User: The target is small ribosomal subunit protein uS8, from bacteria.

Target sequence: MPNLFQGNGFPGSNTGSKKSKLVIIMYINLLTKIKNAQMGKKENIKAVFSKIDEAIVKILSANNYIDGFEKKGRGVKRILDVKLKYIDGKGAINGMKFISKPSRRIYVGYEKIKPVKRGYGMSVVSTPKGVLTNKEAKKEKVGGEMLFEIW

Starting minibinder: MLEMFIEVLNEMSHDEMVSFYRDVLADPEVNSEEQLEKVKSMSREELKQFLIDFQRLREEVLKNQ

The two are predicted to dock like this:
């Protein structure tokens, strides 16, 4: 699991890594592709592989926002084949909001993690224990960088 | 976006780029300890170009799918 936290940094400080900035660019690209493909009623999309993107699609699959995914290929040729999910003809993803952006990273302590859409949605947090949902982060009592919300 | 990728690489140190490769891009089934040592031994500019080429190849894979 990619660790976006640098061990000597403070929340909201300039010690947020440039690695974190790259990772944000990567998963925003993935999520945008998923949402656009869902709007076009596609059954699948293919995205380049990275460890953060795999972690995100695992969470999306486990929370029924997509129908699953397959990792194909090896090395630089790895891809993620993501199966989009529809309920009664409507995409399972109703909306999403990027919280951390390449220009501004947002960190939260576990006690301040709030429900999304009164519990209807979820948020995804990059923590020292991995990429977790808001519920998982609260249970594990870890805070981290707020990546995005989805409902 | 390759352009945004390059912009961030311009701001990264050698150590940050090695960490990014190791933790985000590398495939442990293909990338040996020898490959990681080669990446570590590159100059900063060599490593930057290596990561640019890696990203370009990743994006080209989708064009052939």
């Amino acid at each position: 699991m990619p660790n976006l936290f640098q061990g000597n940094g403070f929340p909201g400080s300039n010690t947020g890594s440039k690695k974190s900035k790259l990772v944000i660019i990567m998963y925003i690209n993935l999520l945008t592709k998923i949402k656009n493909a869902q709007m076009g009623k596609k059954e699948n999309i293919k995205a380049v592989f990275s460890k953060i993107d795999e972690a995100i699609v695992k969470i999306l699959s486990a929370n029924n926002y997509i129908d699953g995914f397959e990792k194909k290929g090896r090395g630089v040729k790895r891809i993620l084949d993501v199966k989009l999910k529809y309920i009664d003809g409507k995409g399972a993803i109703n909306g999403m909001k990027f919280i951390s952006k390449p220009s501004r990273r947002i960190y939260v302590g576990y006690e301040k993690i709030k429900p999304v859409k009164r519990g209807y949605g979820m948020s995804v947090v990059s923590t020292p224990k991995g990429v977790l949902t808001n519920k998982e982060a609260k249970k594990e009592k870890v805070g981290g960088e707020m990546l995005f919300e989805i409902w | 976006m390759l352009e945004m990728f390059i912009e961030v690489l311009n701001e990264m140190s050698h150590d940050e780029m090695v960490s990014f490769y190791r933790d985000v891009l590398a495939d442990p089934e293909v990338n040996s300890e020898e490959q990681l040592e080669k990446v570590k031994s590159m100059s900063r500019e060599e490593l930057k170009q290596f990561l640019i080429d890696f990203q370009r190849l990743r994006e080209e894979v989708l064009k052939n799918q």

Model: All structures and shifts in binding discussed here come from computation, not experiment.

User: What do the binder changes V8A and R22Q do in the first round?

Model: They are expected to leave affinity about the same, so the starting design remains the baseline. In helix 1, V8 lies against the target's K18, K21 and L22, while the smaller alanine reaches only L22. In helix 2, Q22 loses a backbone hydrogen bond to the target's K51. A new one between binder E29 and target R74 may partly compensate.

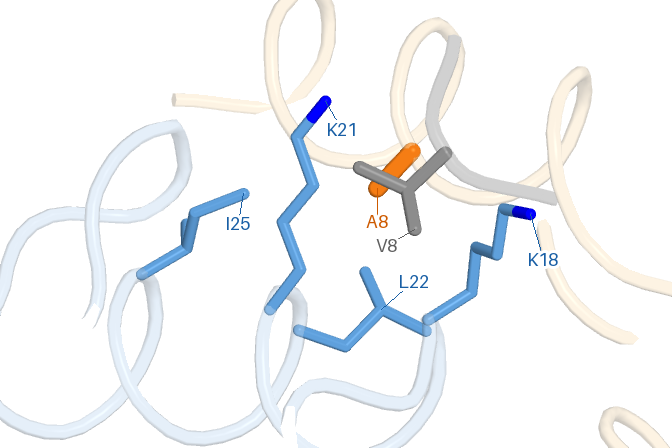
V8A beside target K18, K21, L22 and I25, with the old side chain gray, the new one orange and target residues blue. Dashes in these pictures mark polar contacts in a single prediction; some don't hold up in repeat predictions, and the text doesn't count them.

User: What about Q65F, at the binder's C-terminus?

Model: No real difference in affinity is expected. Q65 rests on the target's K46, and phenylalanine keeps that contact while adding I79. Extra hydrophobic contact may count for little at a chain end, and the baseline stands.

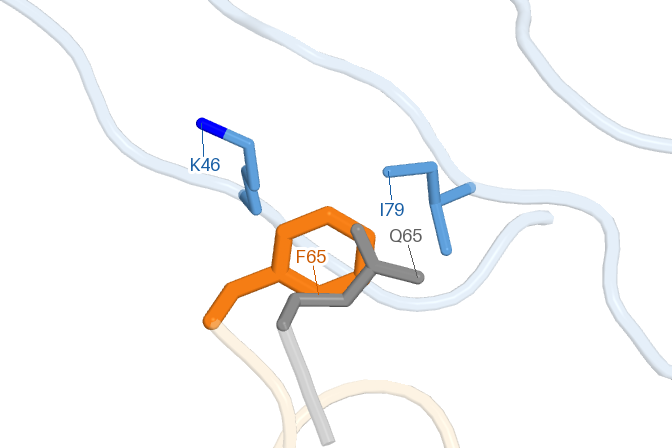
Q65F with target K46 and I79.

User: And V8W together with Q65D?

Model: This variant is expected to be a far weaker binder and is dropped. It cannot be placed reliably on the target, so its contacts are unknown. Tryptophan may be too bulky for valine's spot among target K18, K21 and L22, but aspartate also replaces the glutamine against K46, and either could be responsible.

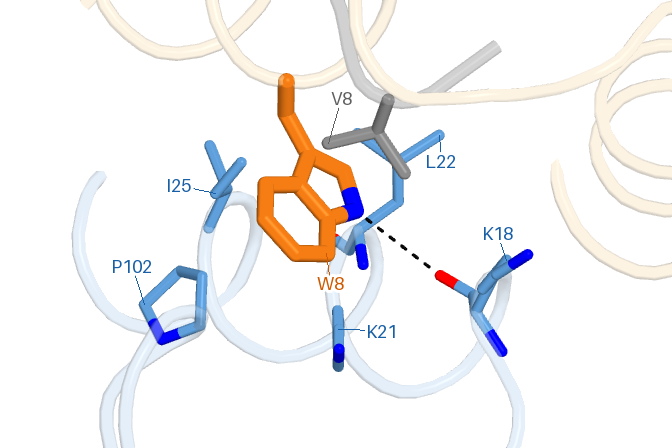
V8W near target K18, K21, L22, I25 and P102.

User: How does M17L in helix 2 fare?

Model: Predicted affinity hardly moves. Neither methionine nor leucine makes lasting contact with the target, which probably explains the indifference. The baseline keeps M17.

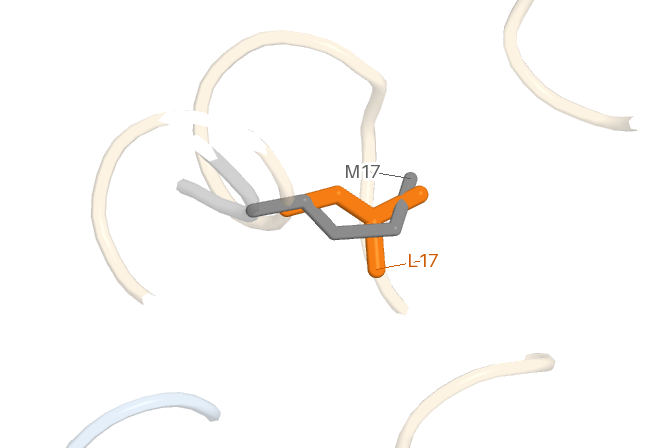
M17L, with no target residue near enough to draw.

User: What happens with S19A and F54Y?

Model: The pair is expected to bind about as well as the baseline and is not kept. Alanine lacks the hydroxyl with which S19 hydrogen-bonds to the target's K19. In helix 4, tyrosine meets the target's V76 just as phenylalanine does. Unless the effects cancel, neither hydroxyl seems to matter much.

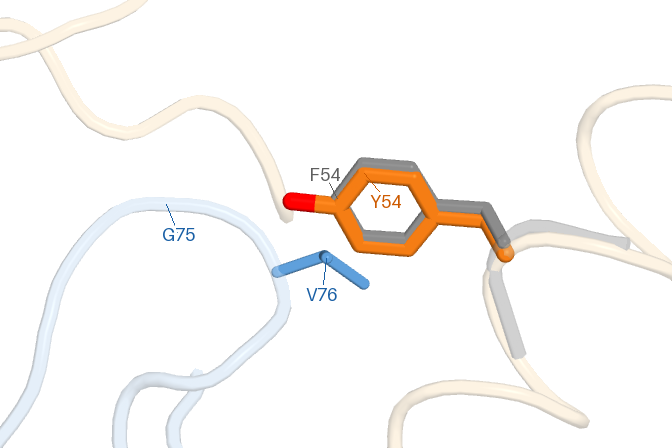
F54Y with target G75 and V76.

User: Next is A26Q, in the loop after helix 2.

Model: It is expected to enhance affinity greatly, and it becomes the baseline. Alanine only grazes the target's K51 and R78, and glutamine is similarly remote from F49 and K51, though binder P28 now settles against target F49. These contacts don't explain so large a gain. Glutamine might act indirectly, through the loop's shape.

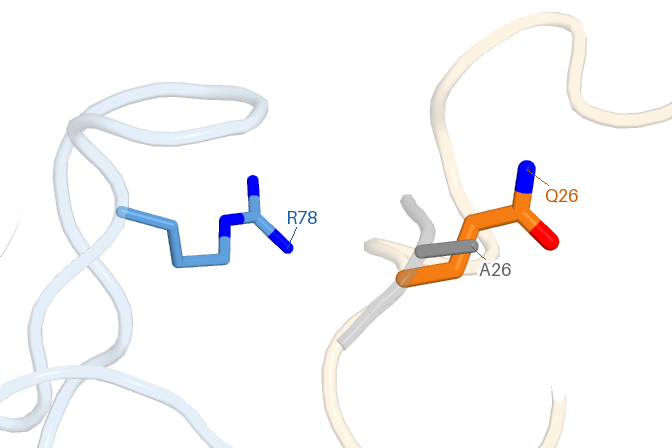
A26Q near target R78.

User: What does R58F do in helix 4?

Model: The result is expected to be a stronger binder, so the change is carried forward. R58 touches the target's V48 and V76 and hydrogen-bonds to the backbone of F49. With phenylalanine the binder shifts, and F58 lies against target K46, A47, V48 and I79, with a backbone hydrogen bond to K33. That largely nonpolar patch plausibly suits a ring. Binder E16 also gains a salt bridge to target K18, so the benefit may be spread out.

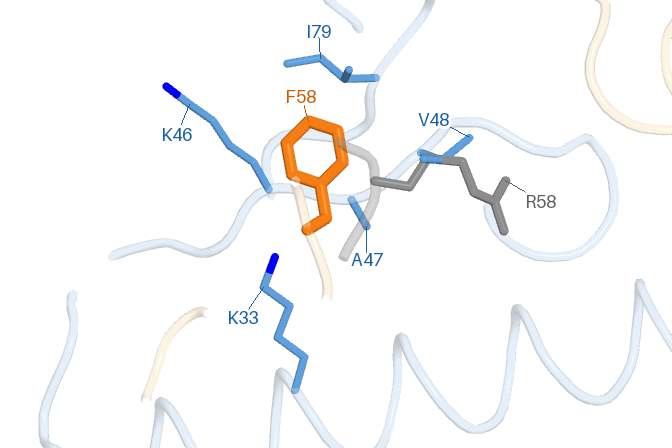
R58F with target K33, K46, A47, V48 and I79, the old binder overlaid on the new pose.

User: And Q35A combined with F58R, which restores the arginine?

Model: Together they are expected to enhance affinity further, and both enter the baseline. In helix 3, Q35 touches the target's G75 and V76, whereas alanine has no stable partner. The binder moves again, and R58 trades the ring's site for a salt bridge to target D53, hydrogen bonds to N29 and the M26 backbone, and contact with M26 and V48.

This design differs from the A26Q design only by Q35A, so the net gain over that one belongs to the alanine. Removing the glutamine may free the binder to sit where arginine finds better partners.

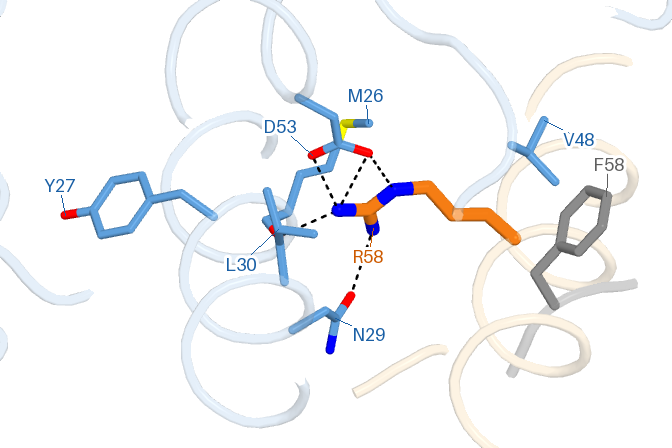
F58R with target M26, Y27, N29, L30, V48 and D53, the old binder overlaid on the new pose.

User: How do E16L and E29D compare with that?

Model: They are expected to reduce affinity sharply and are discarded. No dependable binding arrangement emerges. In the baseline, helix 2 residue E16 touches the target's T15 and pairs with K18, while loop residue E29 forms salt bridges to K71 and R78. Leucine removes one charge and aspartate shortens the reach of the other, so either could hurt on this basic surface.

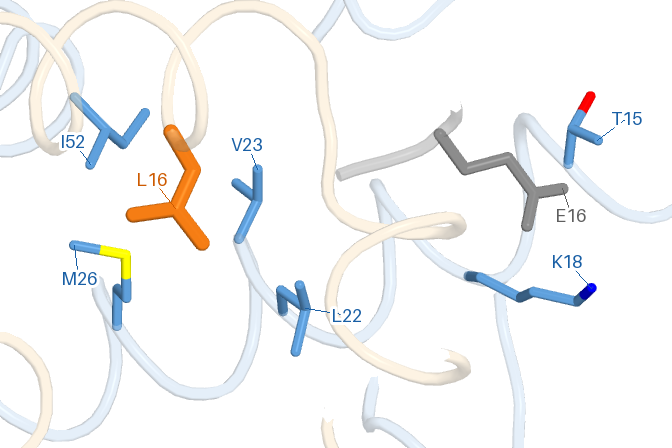
E16L with target T15, K18, L22, V23, M26 and I52, the variant overlaid on the earlier pose.

User: What about the loop changes D27A and V30Q?

Model: A much weaker binder is expected, and the baseline holds. A27 still touches the target's F49 but cannot make aspartate's salt bridges to K71 and R78. V30 sits against target G75 and V76, while glutamine merely brushes R74. The binder shifts, and helix 1 loses contacts with target I25, M26 and P102. The missing charge is a plausible cause, though this pair doesn't isolate it.

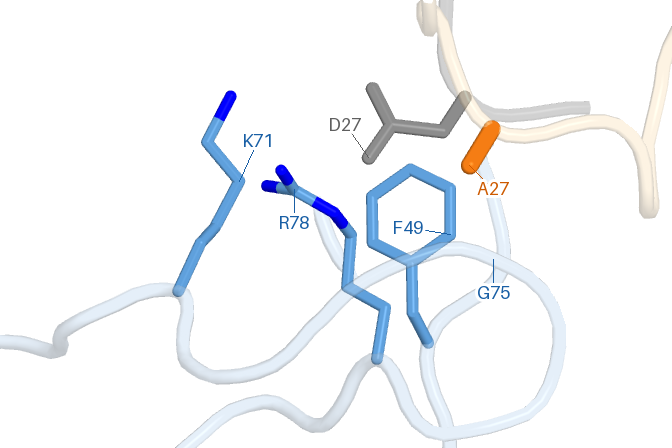
D27A with target F49, K71, G75 and R78.

User: And L62V in helix 4?

Model: This is expected to reduce affinity greatly, so leucine stays. L62 nestles among the target's N29, L30, K33 and A47, with a backbone hydrogen bond to K33. With valine the binder shifts, putting this position against K46, A47, V48 and I79, and the distant salt bridge from binder E16 to target K18 disappears. Leucine's longer reach appears to anchor the whole arrangement.

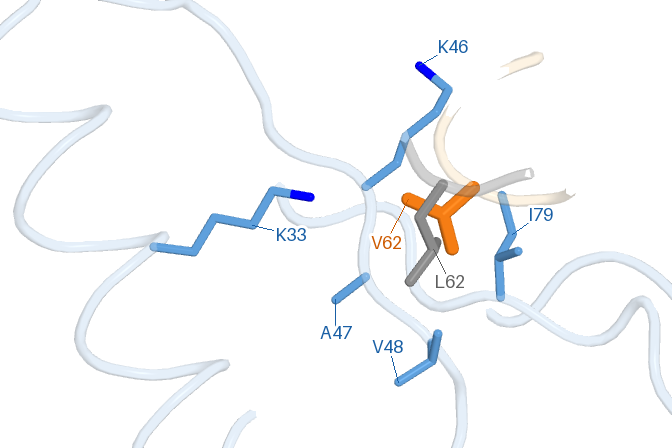
L62V with target K33, K46, A47, V48 and I79, the old binder overlaid on the new pose.

User: What comes of E11G with V30A?

Model: Affinity is expected to be essentially unchanged, as is the baseline. In helix 1, position 11 hydrogen-bonds to the target's K18 through its backbone, which glycine can also do. A30 gives up valine's contact with target G75 and V76 at little apparent cost. That points toward D27A in the earlier pair, although glutamine at 30 could do harm that alanine does not.

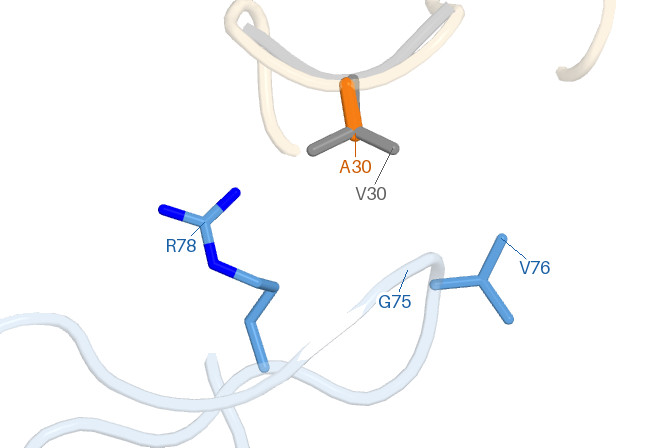
V30A near target G75, V76 and R78.

User: How about E59L in helix 4?

Model: It is expected to be neither a stronger nor a weaker binder, and is not adopted. Leucine leans on the target's N29, which glutamate scarcely reaches, but binder M1 and F5 lose touch with target I25. The gain and losses may offset each other.

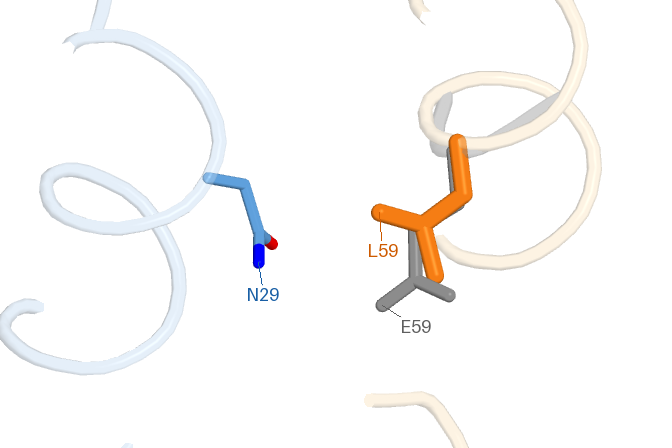
E59L beside target N29.

User: What if the charge at 11 is reversed, with E11R?

Model: Little effect on affinity is expected, so E11 stays. Arginine brings a positive charge near the target's K21, yet the backbone hydrogen bond to K18 survives. As with glycine, this suggests that the main chain does the work here.

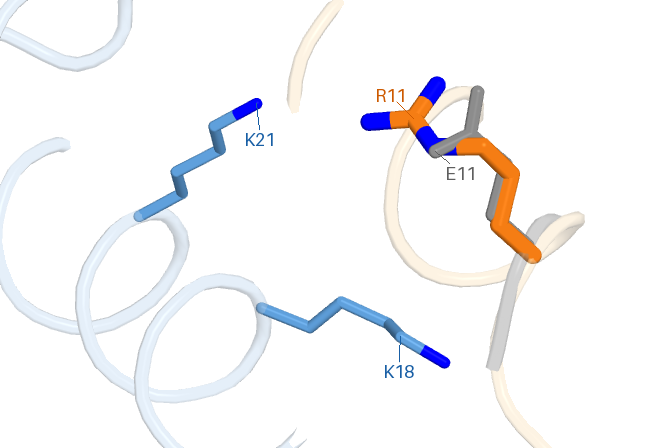
E11R with target K18 and K21.

User: And Q26F, back in the loop?

Model: Phenylalanine is expected to reduce affinity and is not kept. Where Q26 only skims the target's F49 and K51, F26 makes a backbone hydrogen bond to K51. However, binder P28 loses contact with K51, and binder V30 with target G75. The ring may disturb the loop without finding a nonpolar partner. Since alanine also does worse than glutamine, size alone seems not to be the rule.

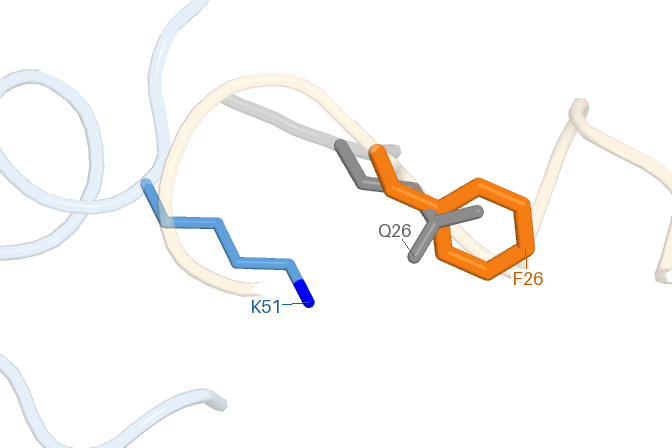
Q26F beside target K51.

User: What does R58Y do?

Model: Affinity is expected to stay about level, and the baseline retains arginine. Tyrosine preserves the hydrogen bond to the backbone of target M26, lies against M26, N29 and D53, and replaces the D53 salt bridge with a hydrogen bond. A long side chain with a hydrogen-bond donor seems sufficient in this pose, even without a charge.

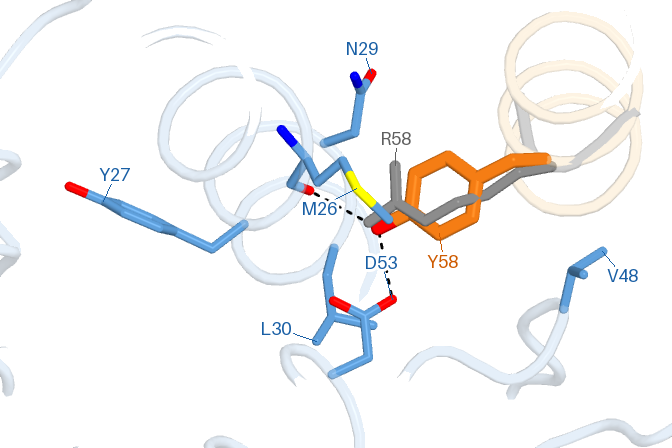
R58Y with target M26, Y27, N29, L30, V48 and D53.

User: And L25Y, at the end of helix 2?

Model: It is expected to make a weaker binder, so it is set aside. L25 presses against the target's M26 and shares a main-chain hydrogen bond with K51. Tyrosine loses both and sits only loosely near F49, S50 and K51. Binder V24 picks up contact with M26, apparently not enough to compensate. The larger, more polar ring probably fits this spot poorly.

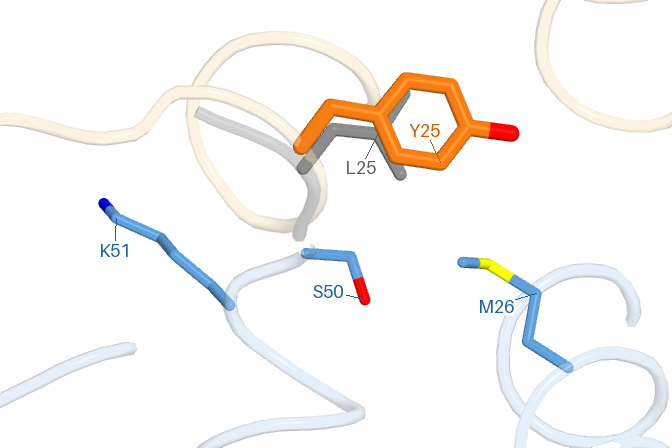
L25Y with target M26, S50 and K51.

User: Which design comes out best overall?

Model: The one carrying A26Q and Q35A, with position 58 back at arginine. It is expected to be a far stronger binder than the starting design, and its interface is predicted with confidence.

Final sequence: MLEMFIEVLNEMSHDEMVSFYRDVLQDPEVNSEEALEKVKSMSREELKQFLIDFQRLREEVLKNQ

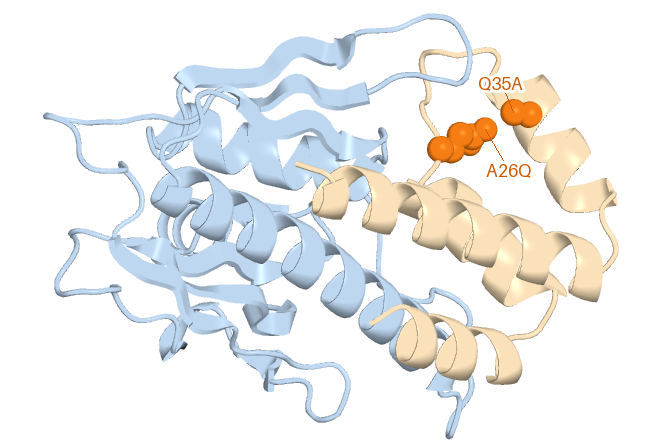
The final complex, with the target pale blue, the binder pale orange and side chains that differ from the start as orange spheres.

User: What does this target want from a binder?

Model: The predictions favor hydrophobic contact along the target's helix around L22, I25 and M26, supplied by binder M4, F5, V8, M12, F20 and L25. Binder V24 and L25 add main-chain hydrogen bonds to the target's K51 and I52. Acidic side chains meet the basic surface, with binder E16 and D23 facing K18 and K19, and D27 and E29 facing K71 and R78, though none was changed alone.

In helix 4, the predictions favor leucine at 62 and a long hydrogen-bond donor, arginine or tyrosine, at 58 beside the target's D53. Glutamine at 26 and alanine at 35 seem to help indirectly, by influencing how the binder sits. Binder positions 11, 17 and 59 tolerate the substitutions tried.

The predictions argue against shortening L62 and against aromatic rings at 25 or 26. Less certainly, because those changes came in pairs, they also disfavor great bulk at 8 and removing or shortening the acidic side chains at 16, 27 and 29.